# A nanobody against enterobactin synthase component D

The site on enterobactin synthase component D from Pseudoduganella namucuonensis poses a problem of mixed chemistry. Aromatic and aliphatic side chains lie among charged ones, on helices and an adjoining loop, so a binder must cover greasy surface without stranding polar groups. All structures and effects described here come from computation, and none from experiment.

Target sequence: MDDSLASNIADTIIDQHERQLLAGPWRFSQGLSLVFSAKESFFKAAFPLVKRYFDFDGVRMVDIDYAAKRFSLRVAEPLAPELPRGRILTGSFQYDEKSVFTVLAQRPSLS

Starting nanobody: QVQLQESGGGLVQAGGSLRLSCAASGNIFIILNIGWYRQAPGKEREFVAAIYGGRLTYYADSVKGRFTISRDNAKNTVYLQMNSLKPEDTAVYYCASGGGRYWGQGTQVTVSS

Folding the sequences together gives this model.
């Protein structure tokens, strides 16, 4: 994700609390790519349970550990019985100079 | 503010095809995630398809394999290609964004036997 695109779409992807998490060692565009990728990993894992449209505000990043390459997401609305508001899901990331890749540590449920 | 406008509905024979469009204006933020819903008379609105970010697509079981959701970022438009249409696909089709905060006015699709 380039810096110009990141600036234009940040508020669609993150709220102010998430933005504060991205004040770490990475450039803003890299941090935004991490949150975007993590939320896409969540969308992929959660859709079989939710079976309806929901958006970036349905889940929030609450922790980033750059040394361990891990992140934590919190469910922000009741999406499914398995995904109640407040549930924490963890995942890991890898990156290079252009890309961030994420995976959740476990599936929310097979239902 | 975000405005959504559906188009491309109409009358088509069973087995035929239609392409619906959802054009968005205002902030570009909504181009990332878009959902399609439909509502037949006397029935509840039901999920049809969604596109997340650039590439993640999901479909209701009733349309899987027949409908394809895609987008054109340059036009800020999401498409729903509907093939092998059936009379039970007859409904008003709506696009939605912002987690369901923004909805279009709908476009009628009628599939005749």

Numbering runs sequentially along each chain. Residues belong to the nanobody unless identified as the target's. Each candidate is made from and compared with the current lead, initially the starting design.

## Around the target's loop

The first candidate, F29Q with N33V and Y58M, is predicted to diminish binding greatly. Originally F29 lies against target N8, I9 and T12, N33 hydrogen-bonds to target Y53 and D55, and Y58 meets target F47. Valine cannot make side-chain hydrogen bonds, and two rings disappear, but without a reliable modelled complex the blame cannot be divided.

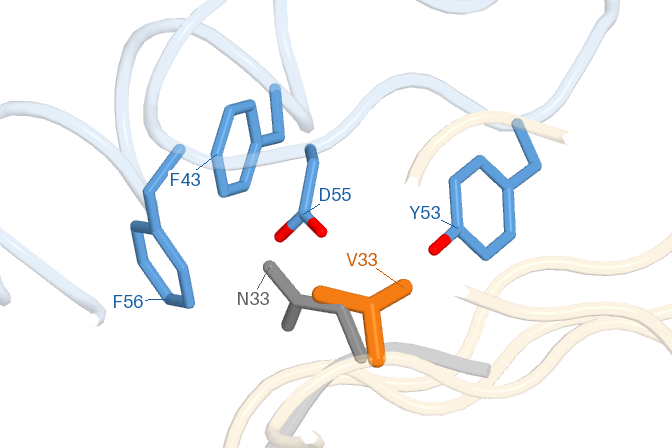
N33V near target F43, Y53, D55 and F56, with the old side chain gray, the new one orange and target residues blue. In every panel, a dashed line is a polar contact in that particular model; the discussion ignores those that don't recur across predictions.

Combining G35V, Y59M and A96K scores far below the current lead. G35 and A96 only graze target Y53, and Y59 makes no consistent contact. Larger residues may crowd the target's tyrosine, though again no dependable binding geometry emerges.

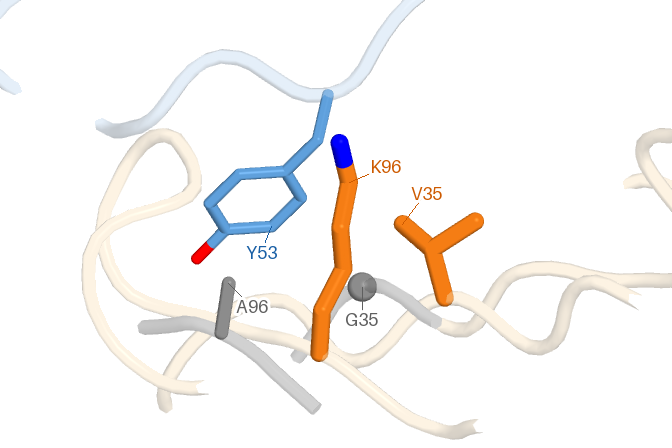
G35V and A96K beside target Y53.

With G98N, the modelled interaction gets weaker. Asparagine keeps glycine's backbone hydrogen bonds to target Y53 and D55 but adds no contact, while framework F47 loses target R52. This turn of CDR3 may favor glycine's small size or flexibility.

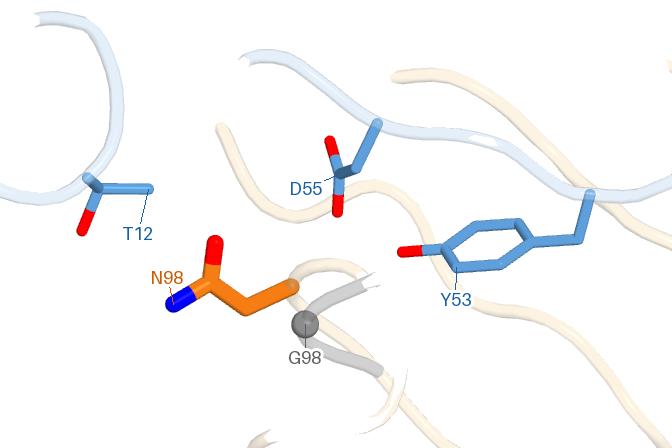
G98N with target T12, Y53 and D55.

Y58F is predicted to be advantageous and becomes the current lead. Both rings rest against target F47, so the contacts do not explain the gain. Removing the hydroxyl may spare the cost of burying a polar group.

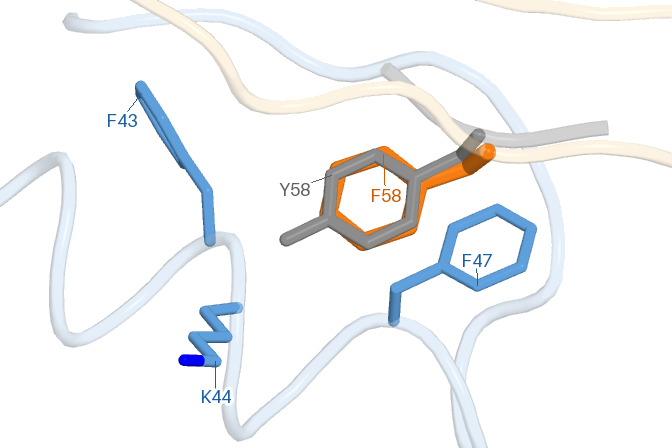
Y58F near target F43, K44 and F47.

## The N-terminal helix and the loop's aspartates

Together, I31F and G99S are expected to enhance affinity, and both are carried forward. I31 touches target I9, T12 and F36, whereas F31 reaches target M1, L5 and F36, a nonpolar patch suited to a broad ring. S99 keeps the backbone bond to target D55, gives up that to target Y53, and adds a hydrogen bond to target D57, a natural partner for a hydroxyl. The whole nanobody shifts, bringing I28 onto target L5 and L56 onto target F47 while loosening framework contacts. Neither edit can be credited separately.

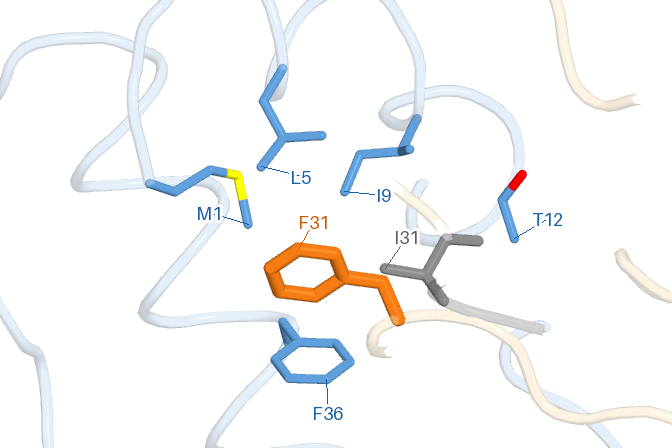
I31F among target M1, L5, I9, T12 and F36.

## CDR2 and the helix bearing target E40, K44 and F47

G54V alone is predicted to be very damaging. Glycine brushes target E40, but valine finds no lasting partner, and N33 loses its packing against target Y53. The loop may struggle to accommodate a branched residue in this sequence context.

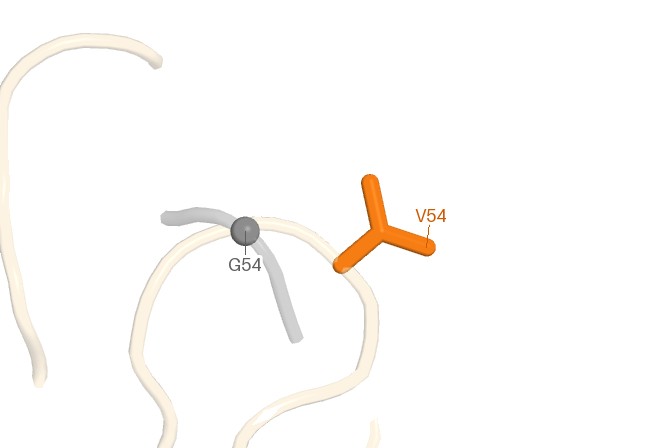
G54V, with no target residue close enough to be drawn.

The next candidate joins G54V with I30S and R55G and is predicted to boost binding, so all three enter the current lead. V54 now lies against target E40 and K44, presumably along their hydrocarbon stems, although G98 loses its backbone bond to target D55. Position 30 only skims target F36 before and after, and position 55 stays clear of the target. A glycine at 55 may restore the flexibility that seats the valine, but a role for I30S cannot be excluded.

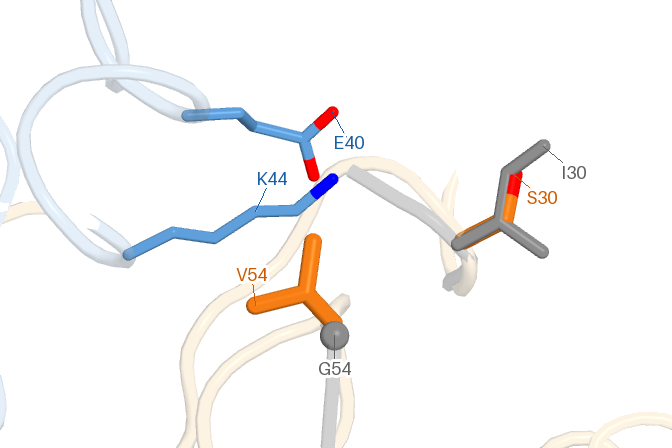
G54V and I30S, with target E40 and K44.

F58S scores below the current lead. By this stage F58 spans target F47, V50, R52 and Y53, while serine makes only glancing contact with the last two. S99 also loses its bond to the backbone of target D57. The broad nonpolar face of the ring appears to matter.

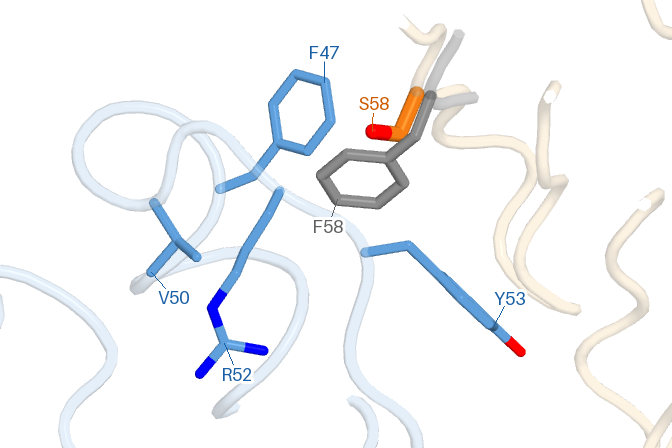
F58S beside target F47, V50, R52 and Y53.

## CDR1 and CDR3 along the N-terminal helix

When I28P accompanies G100P, the modelled interaction gets much weaker. P28 keeps target L5 but loses target I9, which N27 picks up. Position 100 has no regular partner either way, yet neighboring S99 loses hydrogen bonds to target D55 and D57. Proline's rigid backbone may distort either loop.

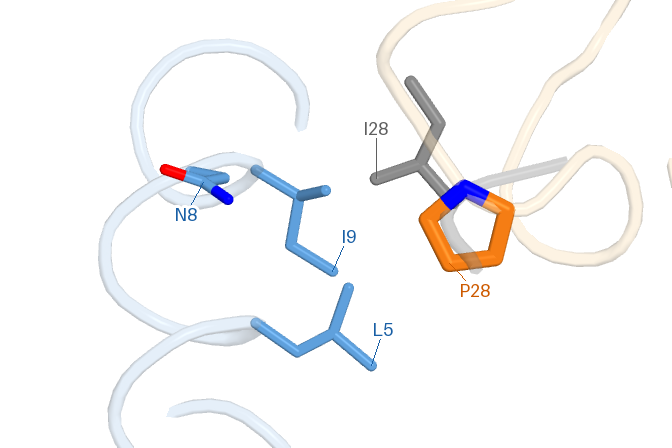
I28P near target L5, N8 and I9.

Pairing F31I with G98R is expected to reduce affinity sharply. In the current lead, F31 covers target M1, L5, I9 and F36, and G98 sits lightly against target T12 and D55. The candidate yields no trustworthy complex, so lost ring contact and added bulk at 98 both remain possible causes.

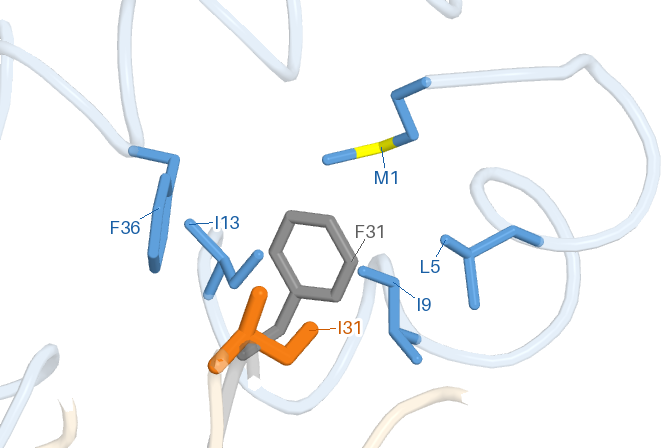
F31I among target M1, L5, I9, I13 and F36.

## The aromatic cluster and the acidic edge

L56F with G98W scores far below the current lead. Phenylalanine meets target K44 and F47 just as leucine does. Tryptophan spreads across target D11, T12, D55 and D57, but S99 loses its packing and a hydrogen bond at target D57. A large ring among carboxylates may be a poor exchange for that polar fit.

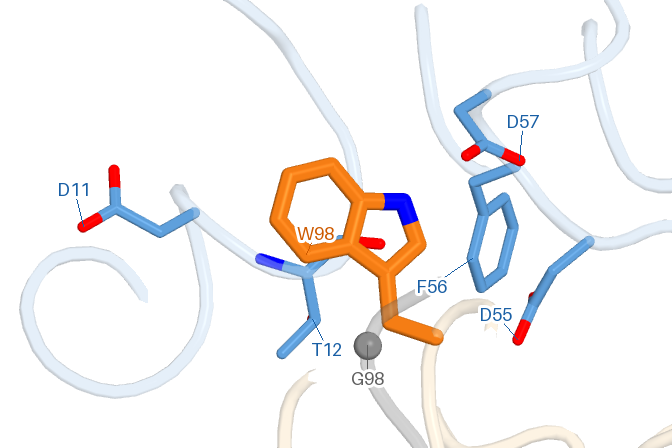
G98W with target D11, T12, D55, F56 and D57.

A large loss of binding is predicted for Y52L plus S99Y. Leucine still touches target F43 and Y53 but lacks the hydroxyl that bonds to the backbone of target F54. Y99 reaches the backbone of target T12 and I13, yet forfeits serine's hydrogen bonds to target D57. Either loss could outweigh the new contacts.

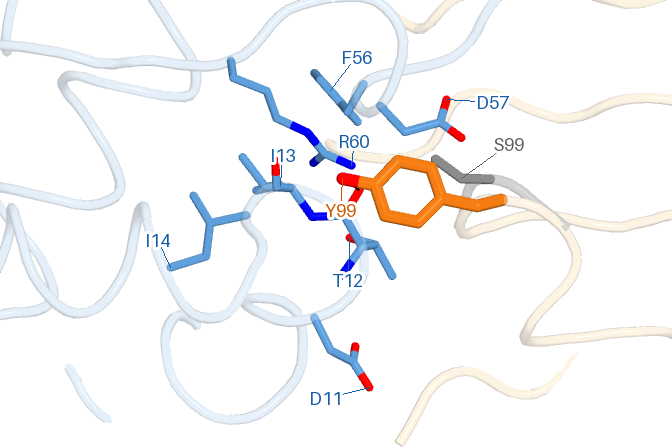
S99Y near target T12, I13, F56 and D57.

The combination of A50F, Y52M and R101K is predicted to diminish binding. F50 contacts target Y53, as alanine already does. M52 touches target F43 and F54 but cannot replace the tyrosine's hydrogen bond. Lysine keeps the charge of R101 yet loses its grip on target D11 and merely grazes target N8. S99 also gives up its hydrogen bonds to target D57, so several polar links fail at once.

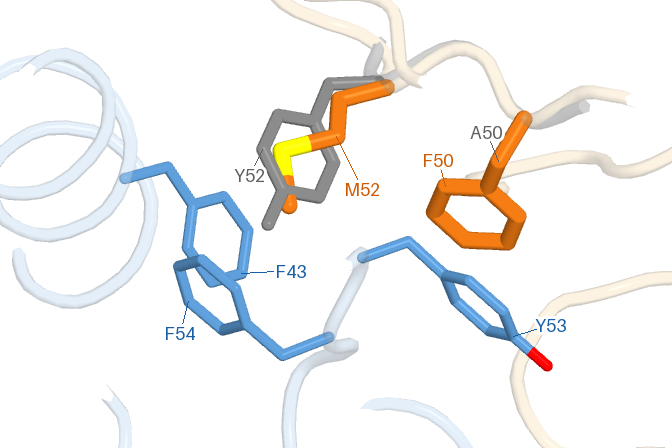
Y52M and A50F with target F43, Y53 and F54.

With L56W, G98R and S99G, the modelled interaction is much weaker. W56 adds target F43 to leucine's contacts, but V54 lifts away from target E40 and K44. R98 forms salt bridges with target D57 and E77 while approaching the like charge of target R52. G99 retains only the backbone bond to target D55. The new ion pairs apparently cannot offset the other changes.

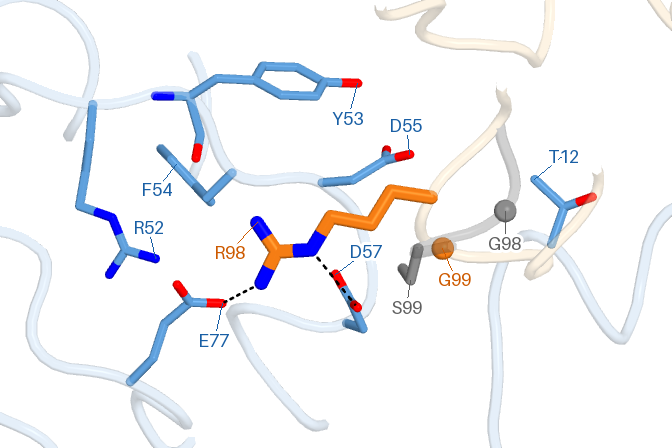
G98R and S99G near target R52, D55, D57 and E77, with the old binder laid onto the new pose.

G98L on its own is expected to reduce affinity. Leucine presses against target Y53 and D55, where glycine had only light contact with target T12 and D55. Framework Y37 gains target Y53, but N33, A50 and Y52 all lose their packing against it. The added bulk seems to disturb how that ring is held.

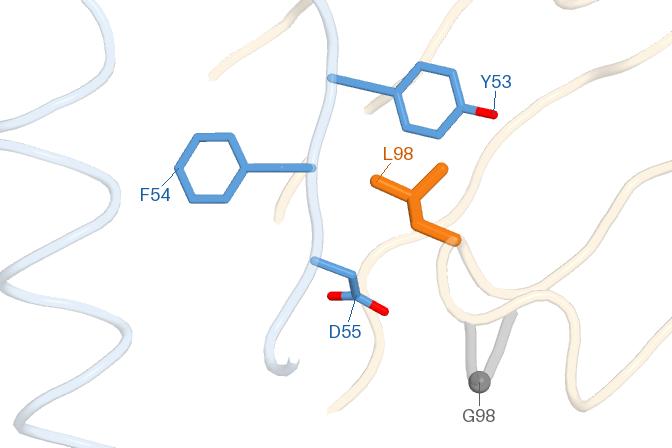
G98L near target Y53, F54 and D55, with the old binder laid onto the new pose.

## The rim of the interface

A candidate carrying N27R, L56F and T57S is predicted to be strongly damaging. R27 firms up a faint contact with target L5 and forms a salt bridge with target D2, while positions 56 and 57 keep their partners around target F47. S99 loses its bond to the backbone of target D57, but the contacts hardly explain so large a drop.

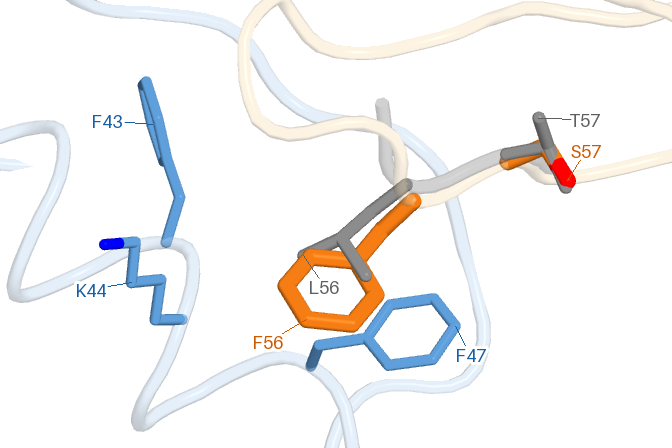
L56F and T57S beside target F43, K44 and F47.

L56I with R101N scores below the current lead. Isoleucine keeps target F47 but loses target K44, and F58 slips off target V50. The shorter, neutral asparagine only just reaches target D11, whose backbone the arginine had hydrogen-bonded. Both shape and reach may contribute.

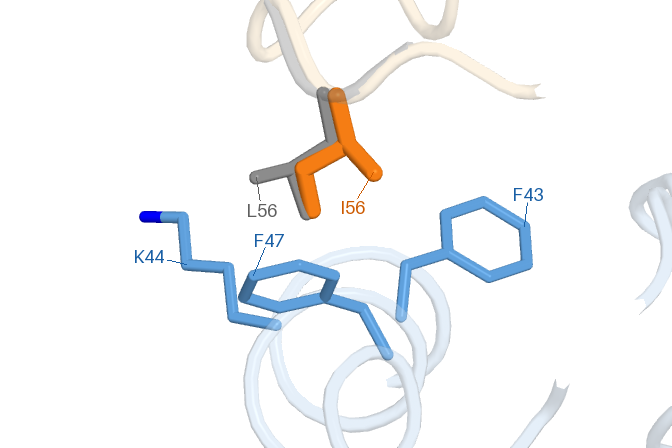
L56I near target F43, K44 and F47.

## What this target wants from a binder

The best design carries I30S, I31F, G54V, R55G, Y58F and G99S. It scores far above the start, with a confidently predicted interface.

Final nanobody: QVQLQESGGGLVQAGGSLRLSCAASGNIFSFLNIGWYRQAPGKEREFVAAIYGVGLTFYADSVKGRFTISRDNAKNTVYLQMNSLKPEDTAVYYCASGSGRYWGQGTQVTVSS

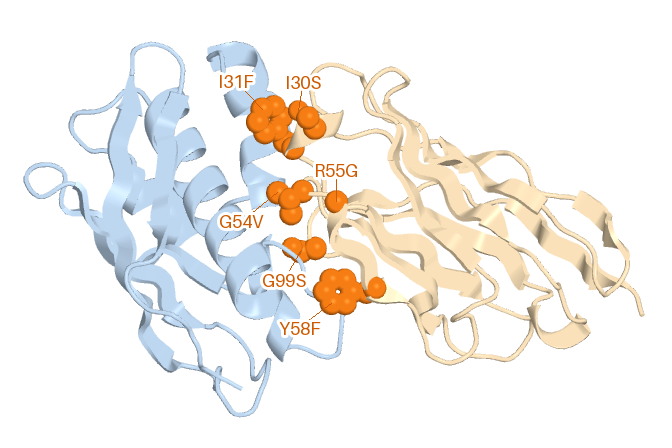
The final complex, with the target pale blue, the binder pale orange and side chains that differ from the start as orange spheres.

The predictions favor two nonpolar anchors. I28 and F31 cover the patch around target L5, I9 and F36, while L56 and F58 meet the region around target F47. Position 58 has the most direct evidence, preferring phenylalanine to tyrosine or serine. Valine at 54 is favored only in company with G55 and S30.

The favored polar groups are precisely placed: the N33 amide at target D55, the Y52 hydroxyl at the backbone of target F54, the small S99 hydroxyl at target D57, and R101 and Y102 at target D11. Most of this evidence comes from combined edits, and Y102 is never varied.

The predictions argue for keeping glycine at 98, since every candidate with a side chain there scores lower. More tentatively, they disfavor aromatic rings at 56, prolines at 28 and 100, and extra bulk or salt bridges gained at the expense of existing hydrogen bonds.